The target is a PemK/MazF family toxin from a type II toxin-antitoxin system.

Target sequence: MKGDIVFVRFPYTDMTNAKPRPALVLHEEKDEVVLAYISSRVPIVPTKTDVLVLRSDSFFEATGLKRDSVIKLSVLATLKKWFIEGLFGEADGTLRHEINTKLALCYRL

The site spans several strands, a helical turn and nearby loops. The binder is an antibody Fv, numbered sequentially along each chain.

Starting design: VH: EVQLVQSGAEVKKPGSSVKVSCKASGYNITSSRMHWVRQAPGQGLEWIGEIYAYYSVIKYNQKFKDRATLTVDKSTSTAYMELSSLRSEDTAVYYCARGPFQETASVIAVWGQGTLVTVSS VL: DIQMTQSPSSVSASVGDRVTITCKASQSVGIYLAWYQQKPGKSPKLLIYKASNLYSGVPSRFSDSGSGTDFTLTISSLQPEDFATYFCQQDFSEVYTFGGGTKVEIK

Here is the predicted structure of the unmutated complex.
């Protein structure tokens, strides 16, 4: 579902040695999903494509994440649903609003 | 605590079908993969397939894909494995199993108690 | 399918012994290997997942080494409750496969 936080084999690394990582579901097709990468390496200075998800945020608990994280809206992948290993949680309305605002700004032509 | 409770033992004739149930409690059955594994007497473990109902992912071991059907009934929190065209070599204990939720949800971690299916003429 | 070959098929050991069990995959499975313990009449129990991660509640005497095609389960000091059959399993591919098992017996 759109807004899910999932645990997935994210393919920007060697699939043989790829470790599953958290990702945000942006779009769902019949057999595939479009995902945004989530990193625990929170930048000191976030870019315009970064959405912070901190343990202090009211929306953090709903995500199911365990650490301060950043959603990197610039790092996208389209994957078969089989690569989704599990469901952590979801982005709630507050977090979805911030994500949607940044998506509109960053990908507007 | 996550629990998987399976239906009771069954005796079947060759050529018939069996449907084993697996009732899940302590979690949302659709939100993780449910695996089915069998073990013939004195033998090793053989993976039958998996279902991840939330994302509509169903995968089968090629050996079983024409005879096995995996389903989930969300309203009763119950997974089912149906095996058709039974043969004597299908005599085994059948397990349902679920992976852990955390970063390892694909790993088989919690197992049902097993269901003995005996196929004899 | 990825074939998983375990060796030995059985081992006789005494309490306190160091026991090693090997598992070989027919092609690389990266880190996607798990180990299970099974006692007679019981369901398997997960010991180790994603090659080196000890499952919750599993004693630290259990460990795994290896990646790719060659993996080793080690029991550093065998306890009476460790006499069981052990299976490796890969979840790298869409078709999961198990090793043939290794029975650890009392000497």
């Amino acid at each position: 579902m759109k807004g899910d936080i999932v645990f997935v084999r994210f393919p920007y690394t060697d699939m043989t040695n790829a470790k599953p990582r958290p990702a945000l579901v942006l779009h769902e097709e019949k057999d595939e999903v479009v995902l945004a990468y989530i990193s625990s390496r929170v930048p000191i200075v976030p870019t315009k494509t970064d959405v912070l998800v901190l343990r202090s945020d009211s929306f953090f608990e709903a995500t199911g994440l365990k650490r301060d994280s950043v959603i990197k809206l610039s790092v996208l992948a389209t994957l078969k649903k089989w690569f989704i290993e599990g469901l952590f949680g979801e982005a709630d309305g507050t977090l979805r609003h911030e994500i949607n605002t940044k998506l509109a700004l960053c990908y507007r032509l | 605590e996550v629990q998987l409770v399976q239906s009771g033992a069954e005796v079947k004739k060759p050529g018939s079908s069996v449907k084993v149930s697996c009732k899940a409690s302590g979690y949302n059955i659709t939100s993780s993969r449910m695996h089915w594994v069998r073990q013939a007497p004195g033998q090793g473990l053989e993976w039958i397939g998996e279902i991840y109902a939330y994302y509509s992912v169903i995968k089968y071991n090629q050996k079983f894909k024409d005879r096995a059907t995996l389903t989930v009934d969300k309203s009763t929190s119950t997974a089912y494995m149906e095996l058709s065209s039974l043969r004597s070599e299908d005599t085994a204990v059948y397990y349902c199993a679920r992976g852990p939720f955390q970063e390892t949800a694909s790993v088989i971690a919690v197992w049902g108690q097993g269901t003995l299916v005996t196929v004899s003429s | 399918d990825i074939q998983m070959t375990q060796s030995p098929s059985s081992v006789s050991a005494s309490v306190g012994d160091r026991v090693t069990i090997t598992c070989k995959a027919s092609q690389s499975v990266g880190i996607y290997l798990a180990w299970y313990q099974q006692k007679p009449g019981k369901s398997p129990k997960l010991l180790i997942y994603k090659a080196s991660n000890l499952y919750s509640g599993v004693p630290s005497r259990f460990s795994d080494s290896g990646s790719g095609t060659d993996f080793t389960l080690t029991i550093s000091s065998l306890q009476p409750e460790d006499f069981a059959t052990y299976f490796c399993q890969q979840d790298f591919s869409e078709v999961y496969t198990f090793g043939g098992g290794t029975k650890v017996e009392i000497k």

At the start, the heavy chain meets target Asp4 and the stretch from Lys81 to Leu87, while the light chain covers target Arg9 and the loop from Thr16 to Pro20. All structures and changes in binding here come from computation, not experiment. Each step edits the best design so far, called the incumbent.

## Step 1: heavy-chain Tyr55Glu

Heavy-chain Tyr55Glu brings a large predicted loss. In CDR-H2, the tyrosine hydrogen-bonds to target Asp4 and lies against Val6, Lys81 and Ile84. The variant cannot be placed reliably, but glutamate plausibly gives up that packing and puts negative charge beside target Asp4.

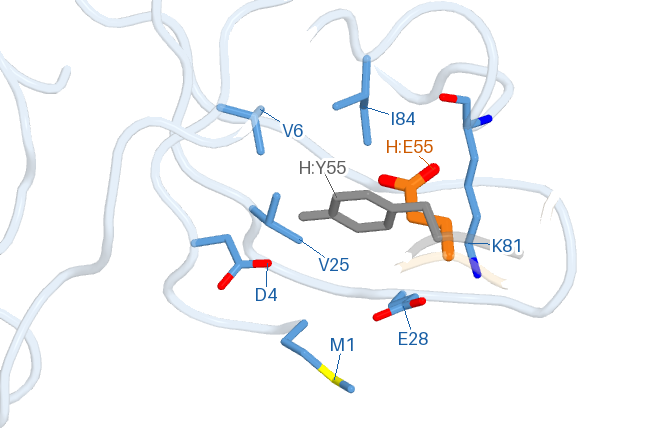
Heavy-chain Tyr55Glu is laid onto the earlier pose, with the old side chain gray, the new one orange and target residues, including Asp4, Val6 and Ile84, blue. Each close-up shows one of several predicted models, with close polar atoms joined by dashes; the text follows the consensus of the predictions, so the two can differ.

## Step 2: heavy-chain Tyr54Arg

With heavy-chain Tyr54Arg, the modelled interaction gets stronger, and this design becomes the incumbent. The CDR-H2 arginine keeps tyrosine's contacts with target Met1 and Leu87 and turns the hydrogen bond to Asp4 into a salt bridge, a likely source of the gain. Heavy-chain Ser31 also gains a backbone hydrogen bond with target Leu87, and heavy-chain Tyr55 reaches target Met1 and Val33, though heavy-chain Glu103 leaves target Phe7.

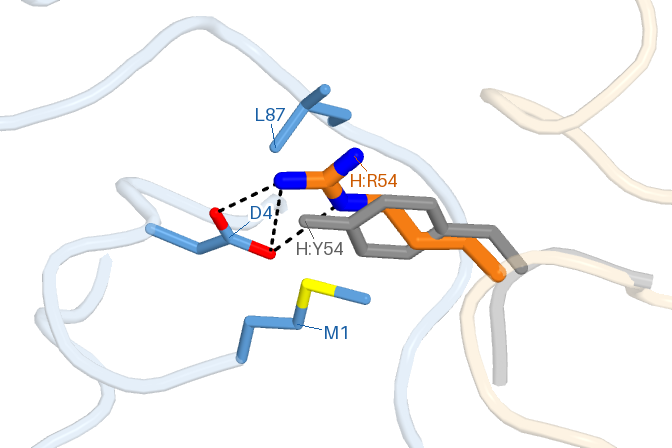
Heavy-chain Tyr54Arg is shown with target Met1, Asp4 and Leu87.

## Step 3: CDR-H2, H3 and L1

Heavy-chain Arg54Lys and Phe101Trp with light-chain Tyr32Glu make the modelled interaction far weaker. The arginine pairs with target Asp4, the phenylalanine touches Gly86, and the tyrosine rests on Arg9 while bonding to the Ala18 backbone. No dependable pose emerges, so the cause stays open.

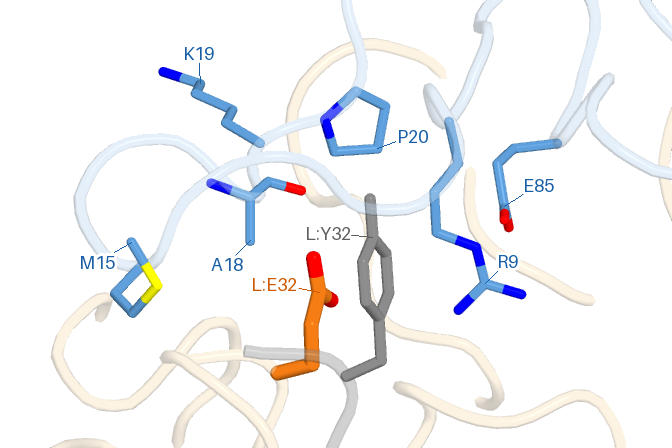
Light-chain Tyr32Glu is shown near target Arg9, Ala18 and Pro20.

## Step 4: CDR-H1, H2 and L1

Heavy-chain Arg33Tyr and Tyr55Ala with light-chain Gly30Tyr give a large predicted loss. The arginine bonds to the backbone of target Trp82 and Ile84, while the glycine only grazes Thr16. Alanine probably cannot replace tyrosine's broad packing, but the pose is uncertain and no edit is isolated.

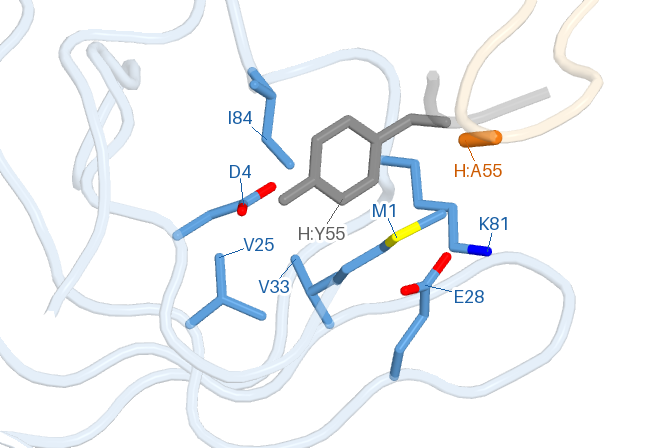
Heavy-chain Tyr55Ala is laid onto the earlier pose beside target Asp4, Val33 and Ile84.

## Step 5: heavy-chain Gln102Pro

Heavy-chain Gln102Pro leaves the modelled interaction about the same and is not kept. Both residues touch target Phe88 from CDR-H3, suggesting that this contact needs no amide. Light-chain Phe92 loses target Thr16 without evident cost.

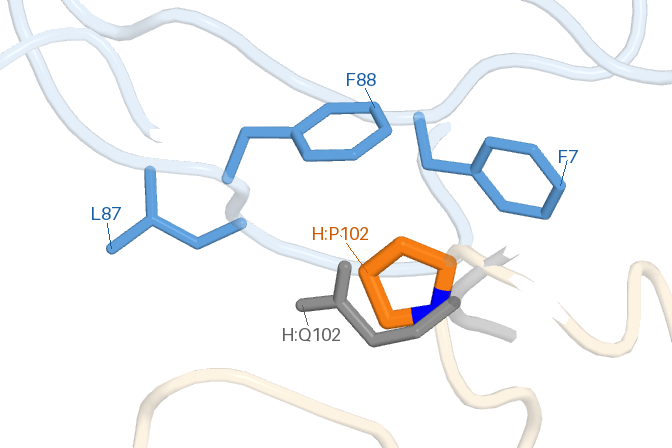
Heavy-chain Gln102Pro is shown with target Phe7, Leu87 and Phe88.

## Step 6: CDR-H2 and L3

Heavy-chain Tyr52Phe and Tyr55Asn with light-chain Tyr96Phe weaken the modelled interaction sharply. The first removes a hydroxyl bonded to the target Leu87 backbone, the second removes the ring against Val6, Val33 and Ile84, and the third alters a marginal Trp82 contact. The missing ring is a reasonable suspect, though there is no trustworthy pose to confirm it.

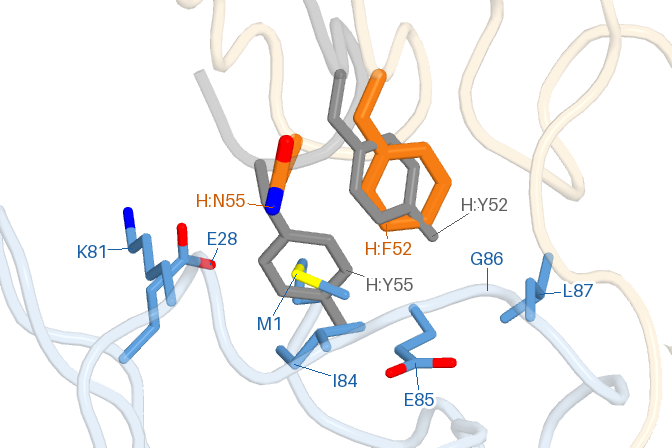
Heavy-chain Tyr55Asn and Tyr52Phe are shown near target Lys81, Ile84 and Leu87.

## Step 7: CDR-H2 and H3

Heavy-chain Glu50Thr, Tyr55Leu and Phe101Ile produce a large predicted loss and no reliable placement. The glutamate hydrogen-bonds to target Trp82, and the phenylalanine meets Gly86. Leucine is hydrophobic but cannot reproduce tyrosine's hydrogen bonds to target Met1 and Asp4. Any of these changes could contribute.

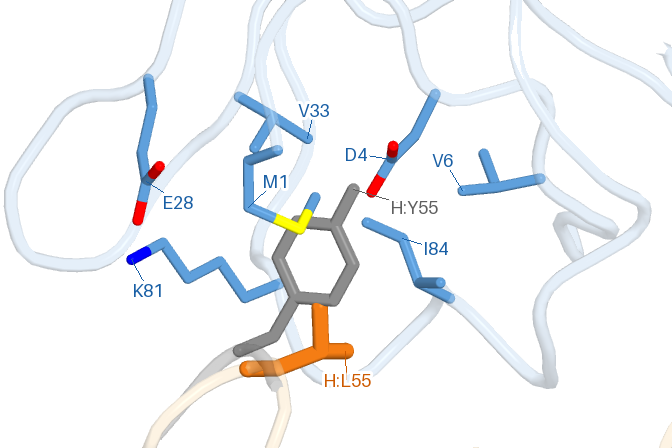
Heavy-chain Tyr55Leu is shown with target Met1, Asp4, Val6 and Ile84.

## Step 8: CDR-H2, L1 and L3

With heavy-chain Arg54Lys and light-chain Ile31Leu and Tyr96Trp, the modelled interaction gets weaker. Lysine keeps the salt bridge to target Asp4 and the Leu87 contact but loses Met1. Leucine trades target Lys19 for a glancing contact with Met15, and the new tryptophan finds no steady partner. Heavy-chain Val57 and Lys59 also leave target Trp82, so thinner packing may explain the loss.

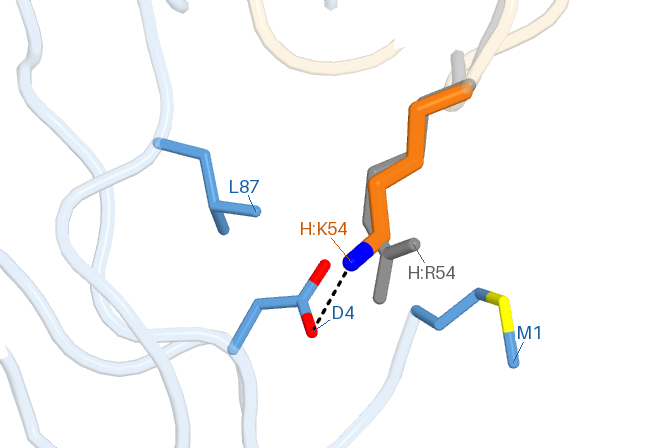
Heavy-chain Arg54Lys is shown with target Met1, Asp4 and Leu87.

## Step 9: CDR-H1, H2 and L3

Heavy-chain Ser31Ala and Arg54Tyr with light-chain Glu94Asp bring a large predicted loss. The serine sits against target Leu87, restoring tyrosine forfeits the Asp4 salt bridge, and aspartate shortens a side chain that reaches target Lys80 and Trp82. The pose becomes unreliable, which the reversion alone seems unlikely to explain, since the starting design accommodates that tyrosine.

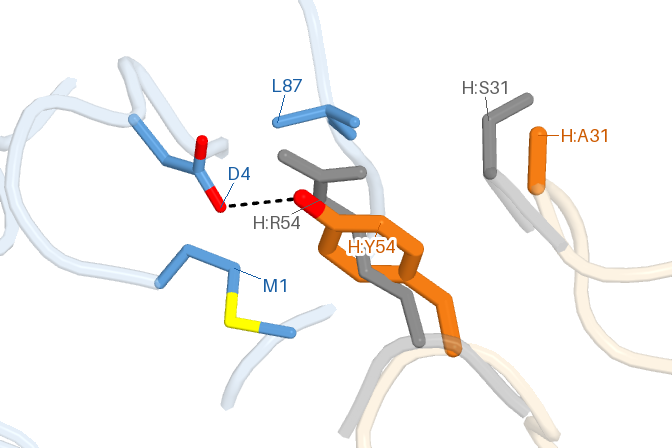
Heavy-chain Arg54Tyr and Ser31Ala are shown with target Met1, Asp4 and Leu87.

## Step 10: light-chain Ser93Asn

Light-chain Ser93Asn makes essentially no predicted difference, and the incumbent stays. Either residue only brushes target Trp82 from CDR-L3, so little appears to be at stake in this polar swap.

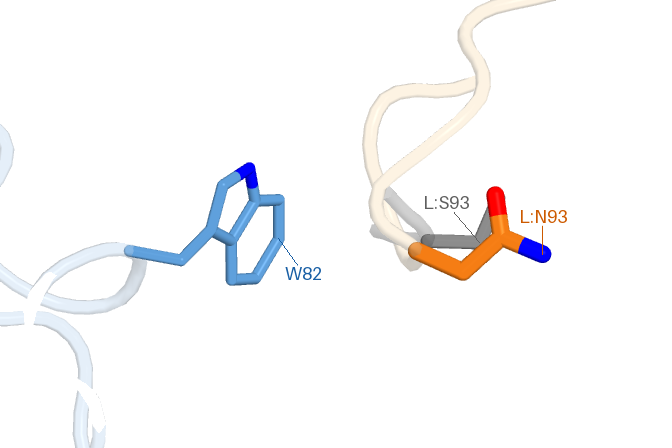
Light-chain Ser93Asn is shown beside target Trp82.

## Step 11: CDR-H2, H3 and L3

Heavy-chain Tyr52Lys and Gln102Trp with light-chain Tyr96Phe make the modelled interaction much weaker. Lysine bonds to the backbone of target Trp82 and Ile84, giving up the ring contacts with Ile84 and Gly86 and the bond to Leu87. Tryptophan adds target Phe7 to Phe88, and phenylalanine still skims Trp82. Heavy-chain Arg33 gains a salt bridge to target Glu85, but target Trp82 loses packing from heavy-chain Arg33 and Val57 and its bond to heavy-chain Glu50. The new contacts apparently fail to compensate.

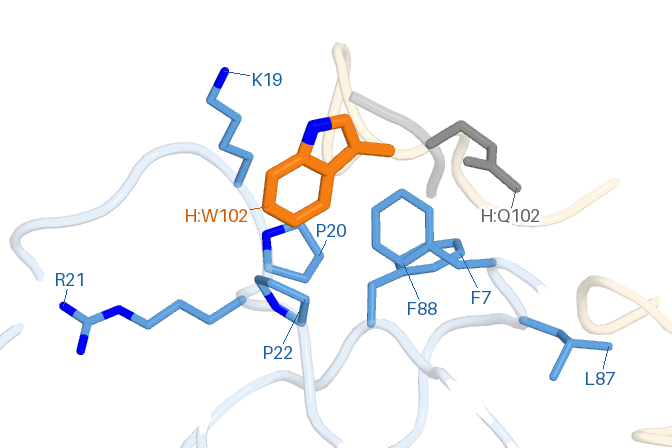
Heavy-chain Gln102Trp is shown near target Phe7, Pro20 and Phe88.

## Step 12: CDR-H1, H2 and H3

Heavy-chain Arg33Lys, Tyr55Lys and Phe101Glu cause a large predicted loss, leaving the pose unresolved. Charged side chains replace the rings against target Val6, Ile84 and Gly86, probably a poor match for nonpolar surface. Lysine may also bridge the backbone of target Trp82 and Ile84 less well than arginine.

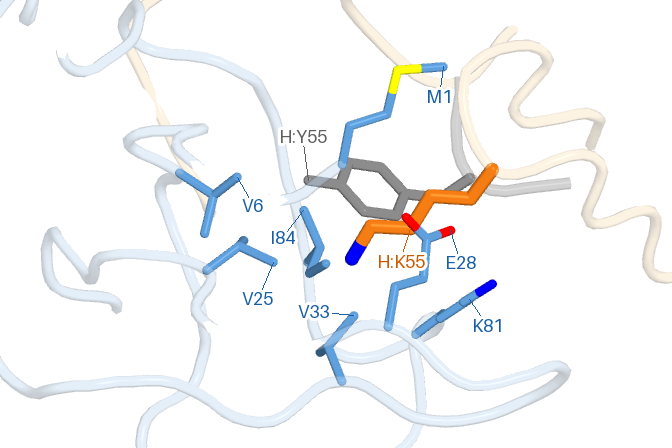
Heavy-chain Tyr55Lys is laid onto the earlier pose near target Val6, Glu28, Lys81 and Ile84.

## Step 13: heavy-chain Arg33Tyr

Heavy-chain Arg33Tyr alone weakens the modelled interaction. The CDR-H1 tyrosine still bonds to the backbone of target Trp82 and Ile84 and adds contact with Glu85. However, heavy-chain Glu50 and Tyr52 lose their bonds to target Trp82 and Leu87 respectively, although light-chain Glu94 gains one to that tryptophan. The rigid ring may unsettle its neighbours.

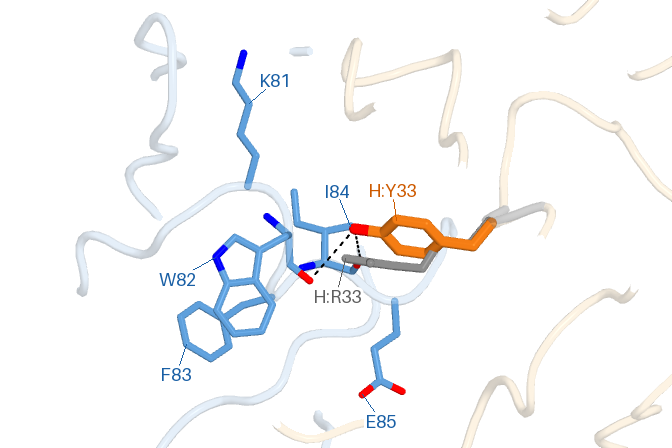
Heavy-chain Arg33Tyr is shown with target Trp82, Ile84 and Glu85.

## Step 14: CDR-H2 and H3

Heavy-chain Tyr52Phe, Thr104Ser and Ala105Asp give a predicted gain, and all pass into the new incumbent. Phenylalanine keeps the contacts with target Ile84 and Gly86 without the Leu87 hydrogen bond, suggesting that the ring matters more than the hydroxyl. Serine grazes target Lys66 as threonine does, and aspartate now approaches it too, perhaps adding charge attraction. Heavy-chain Tyr55 gains packing with target Met1, while light-chain Phe92 leaves target Thr16. No single edit can take the credit.

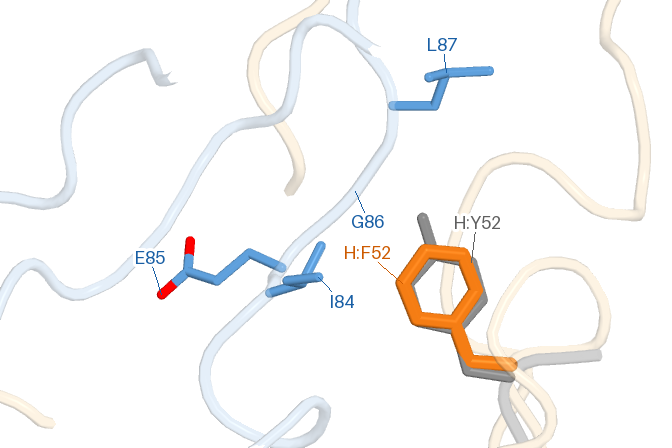
Heavy-chain Tyr52Phe is shown with target Ile84, Gly86 and Leu87.

## Step 15: light-chain Phe92Val

With light-chain Phe92Val, the modelled interaction gets far weaker. Valine touches target Thr16, but the hydrogen bond from this CDR-L3 backbone to Arg9 disappears. So do the bond between heavy-chain Glu50 and target Trp82 and the salt bridge between light-chain Lys50 and target Glu85. Branched valine may reshape the loop and shift the whole fit.

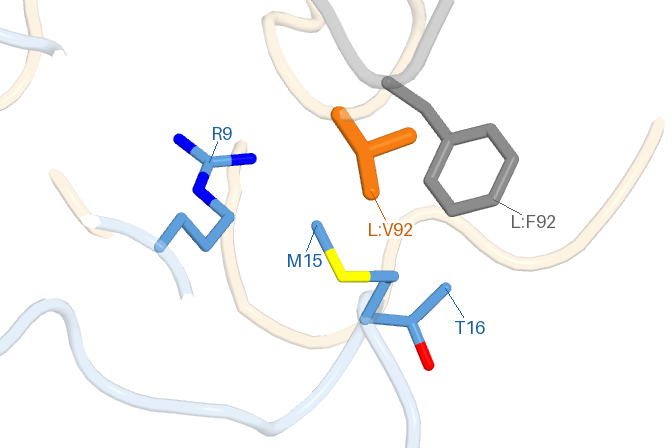
Light-chain Phe92Val is shown with target Arg9, Met15 and Thr16.

## Step 16: heavy-chain Val57Glu

Heavy-chain Val57Glu is a predicted loss. Glutamate keeps the CDR-H2 contact with target Lys81 but lies close to Asp31, where repulsion is likely. Heavy-chain Glu50 and Lys59 lose hold of target Trp82, and heavy-chain Tyr55 loses its packing with target Met1.

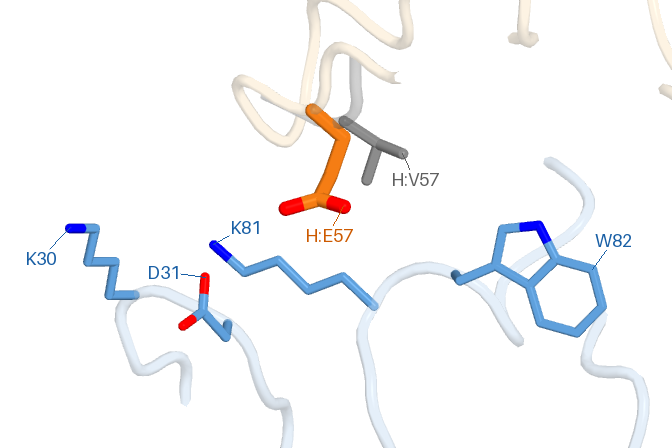
Heavy-chain Val57Glu is shown with target Asp31, Lys81 and Trp82.

## Step 17: CDR-H2 and L3

Heavy-chain Phe52Trp and Arg54Phe with light-chain Asp91Tyr greatly weaken the modelled interaction. They enlarge the ring against target Ile84 and Gly86 and remove the charges paired with Asp4 and Arg9. Crowding and lost salt bridges are both plausible, but no credible pose separates them.

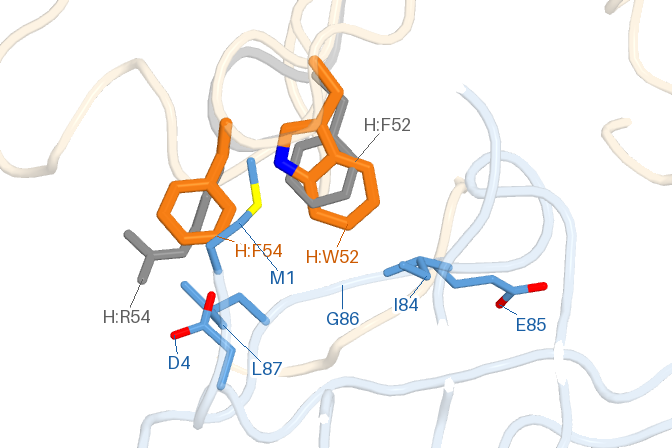
Heavy-chain Phe52Trp and Arg54Phe are shown near target Asp4, Ile84, Gly86 and Leu87.

## The final design

The best design is the incumbent from step 14, carrying heavy-chain Tyr52Phe, Tyr54Arg, Thr104Ser and Ala105Asp. Its modelled interaction is far stronger than the starting design's, and its interface is confidently predicted.

Final design: VH: EVQLVQSGAEVKKPGSSVKVSCKASGYNITSSRMHWVRQAPGQGLEWIGEIFARYSVIKYNQKFKDRATLTVDKSTSTAYMELSSLRSEDTAVYYCARGPFQESDSVIAVWGQGTLVTVSS VL: DIQMTQSPSSVSASVGDRVTITCKASQSVGIYLAWYQQKPGKSPKLLIYKASNLYSGVPSRFSDSGSGTDFTLTISSLQPEDFATYFCQQDFSEVYTFGGGTKVEIK

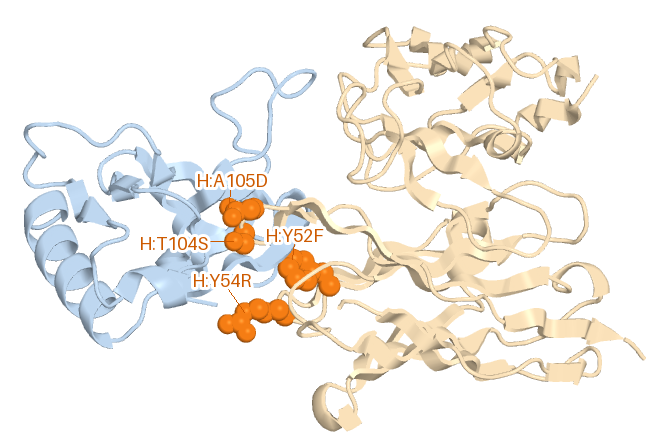
The final complex shows the target in pale blue and the binder in pale orange, with side chains that differ from the start as orange spheres.

## What this target wants

The predictions favor a CDR-H2 that combines rings with a positive charge. Heavy-chain Arg54 pairs with target Asp4 while touching Met1 and Leu87, and heavy-chain Phe52 covers target Ile84 and Gly86. Heavy-chain Tyr55 supplies both packing and hydrogen bonds. Every variant replacing it shows a large predicted loss, though only glutamate is tested alone.

Around target Trp82, they favor heavy-chain Arg33 for bonds to the backbone, heavy-chain Glu50 as a hydrogen-bond acceptor, and uncharged heavy-chain Val57 nearby. Light-chain Tyr32, Asp91 and Phe92 hold target Arg9 through ring packing, a salt bridge and backbone bonds, while light-chain Lys50 pairs with target Glu85.

Heavy-chain positions 102, 104 and 105 and light-chain position 93 appear to allow some variation. The predictions disfavor acids at heavy-chain 55 or 57, tyrosine at heavy-chain 33, valine at light-chain 92, and combinations that strip out the central rings or salt bridges.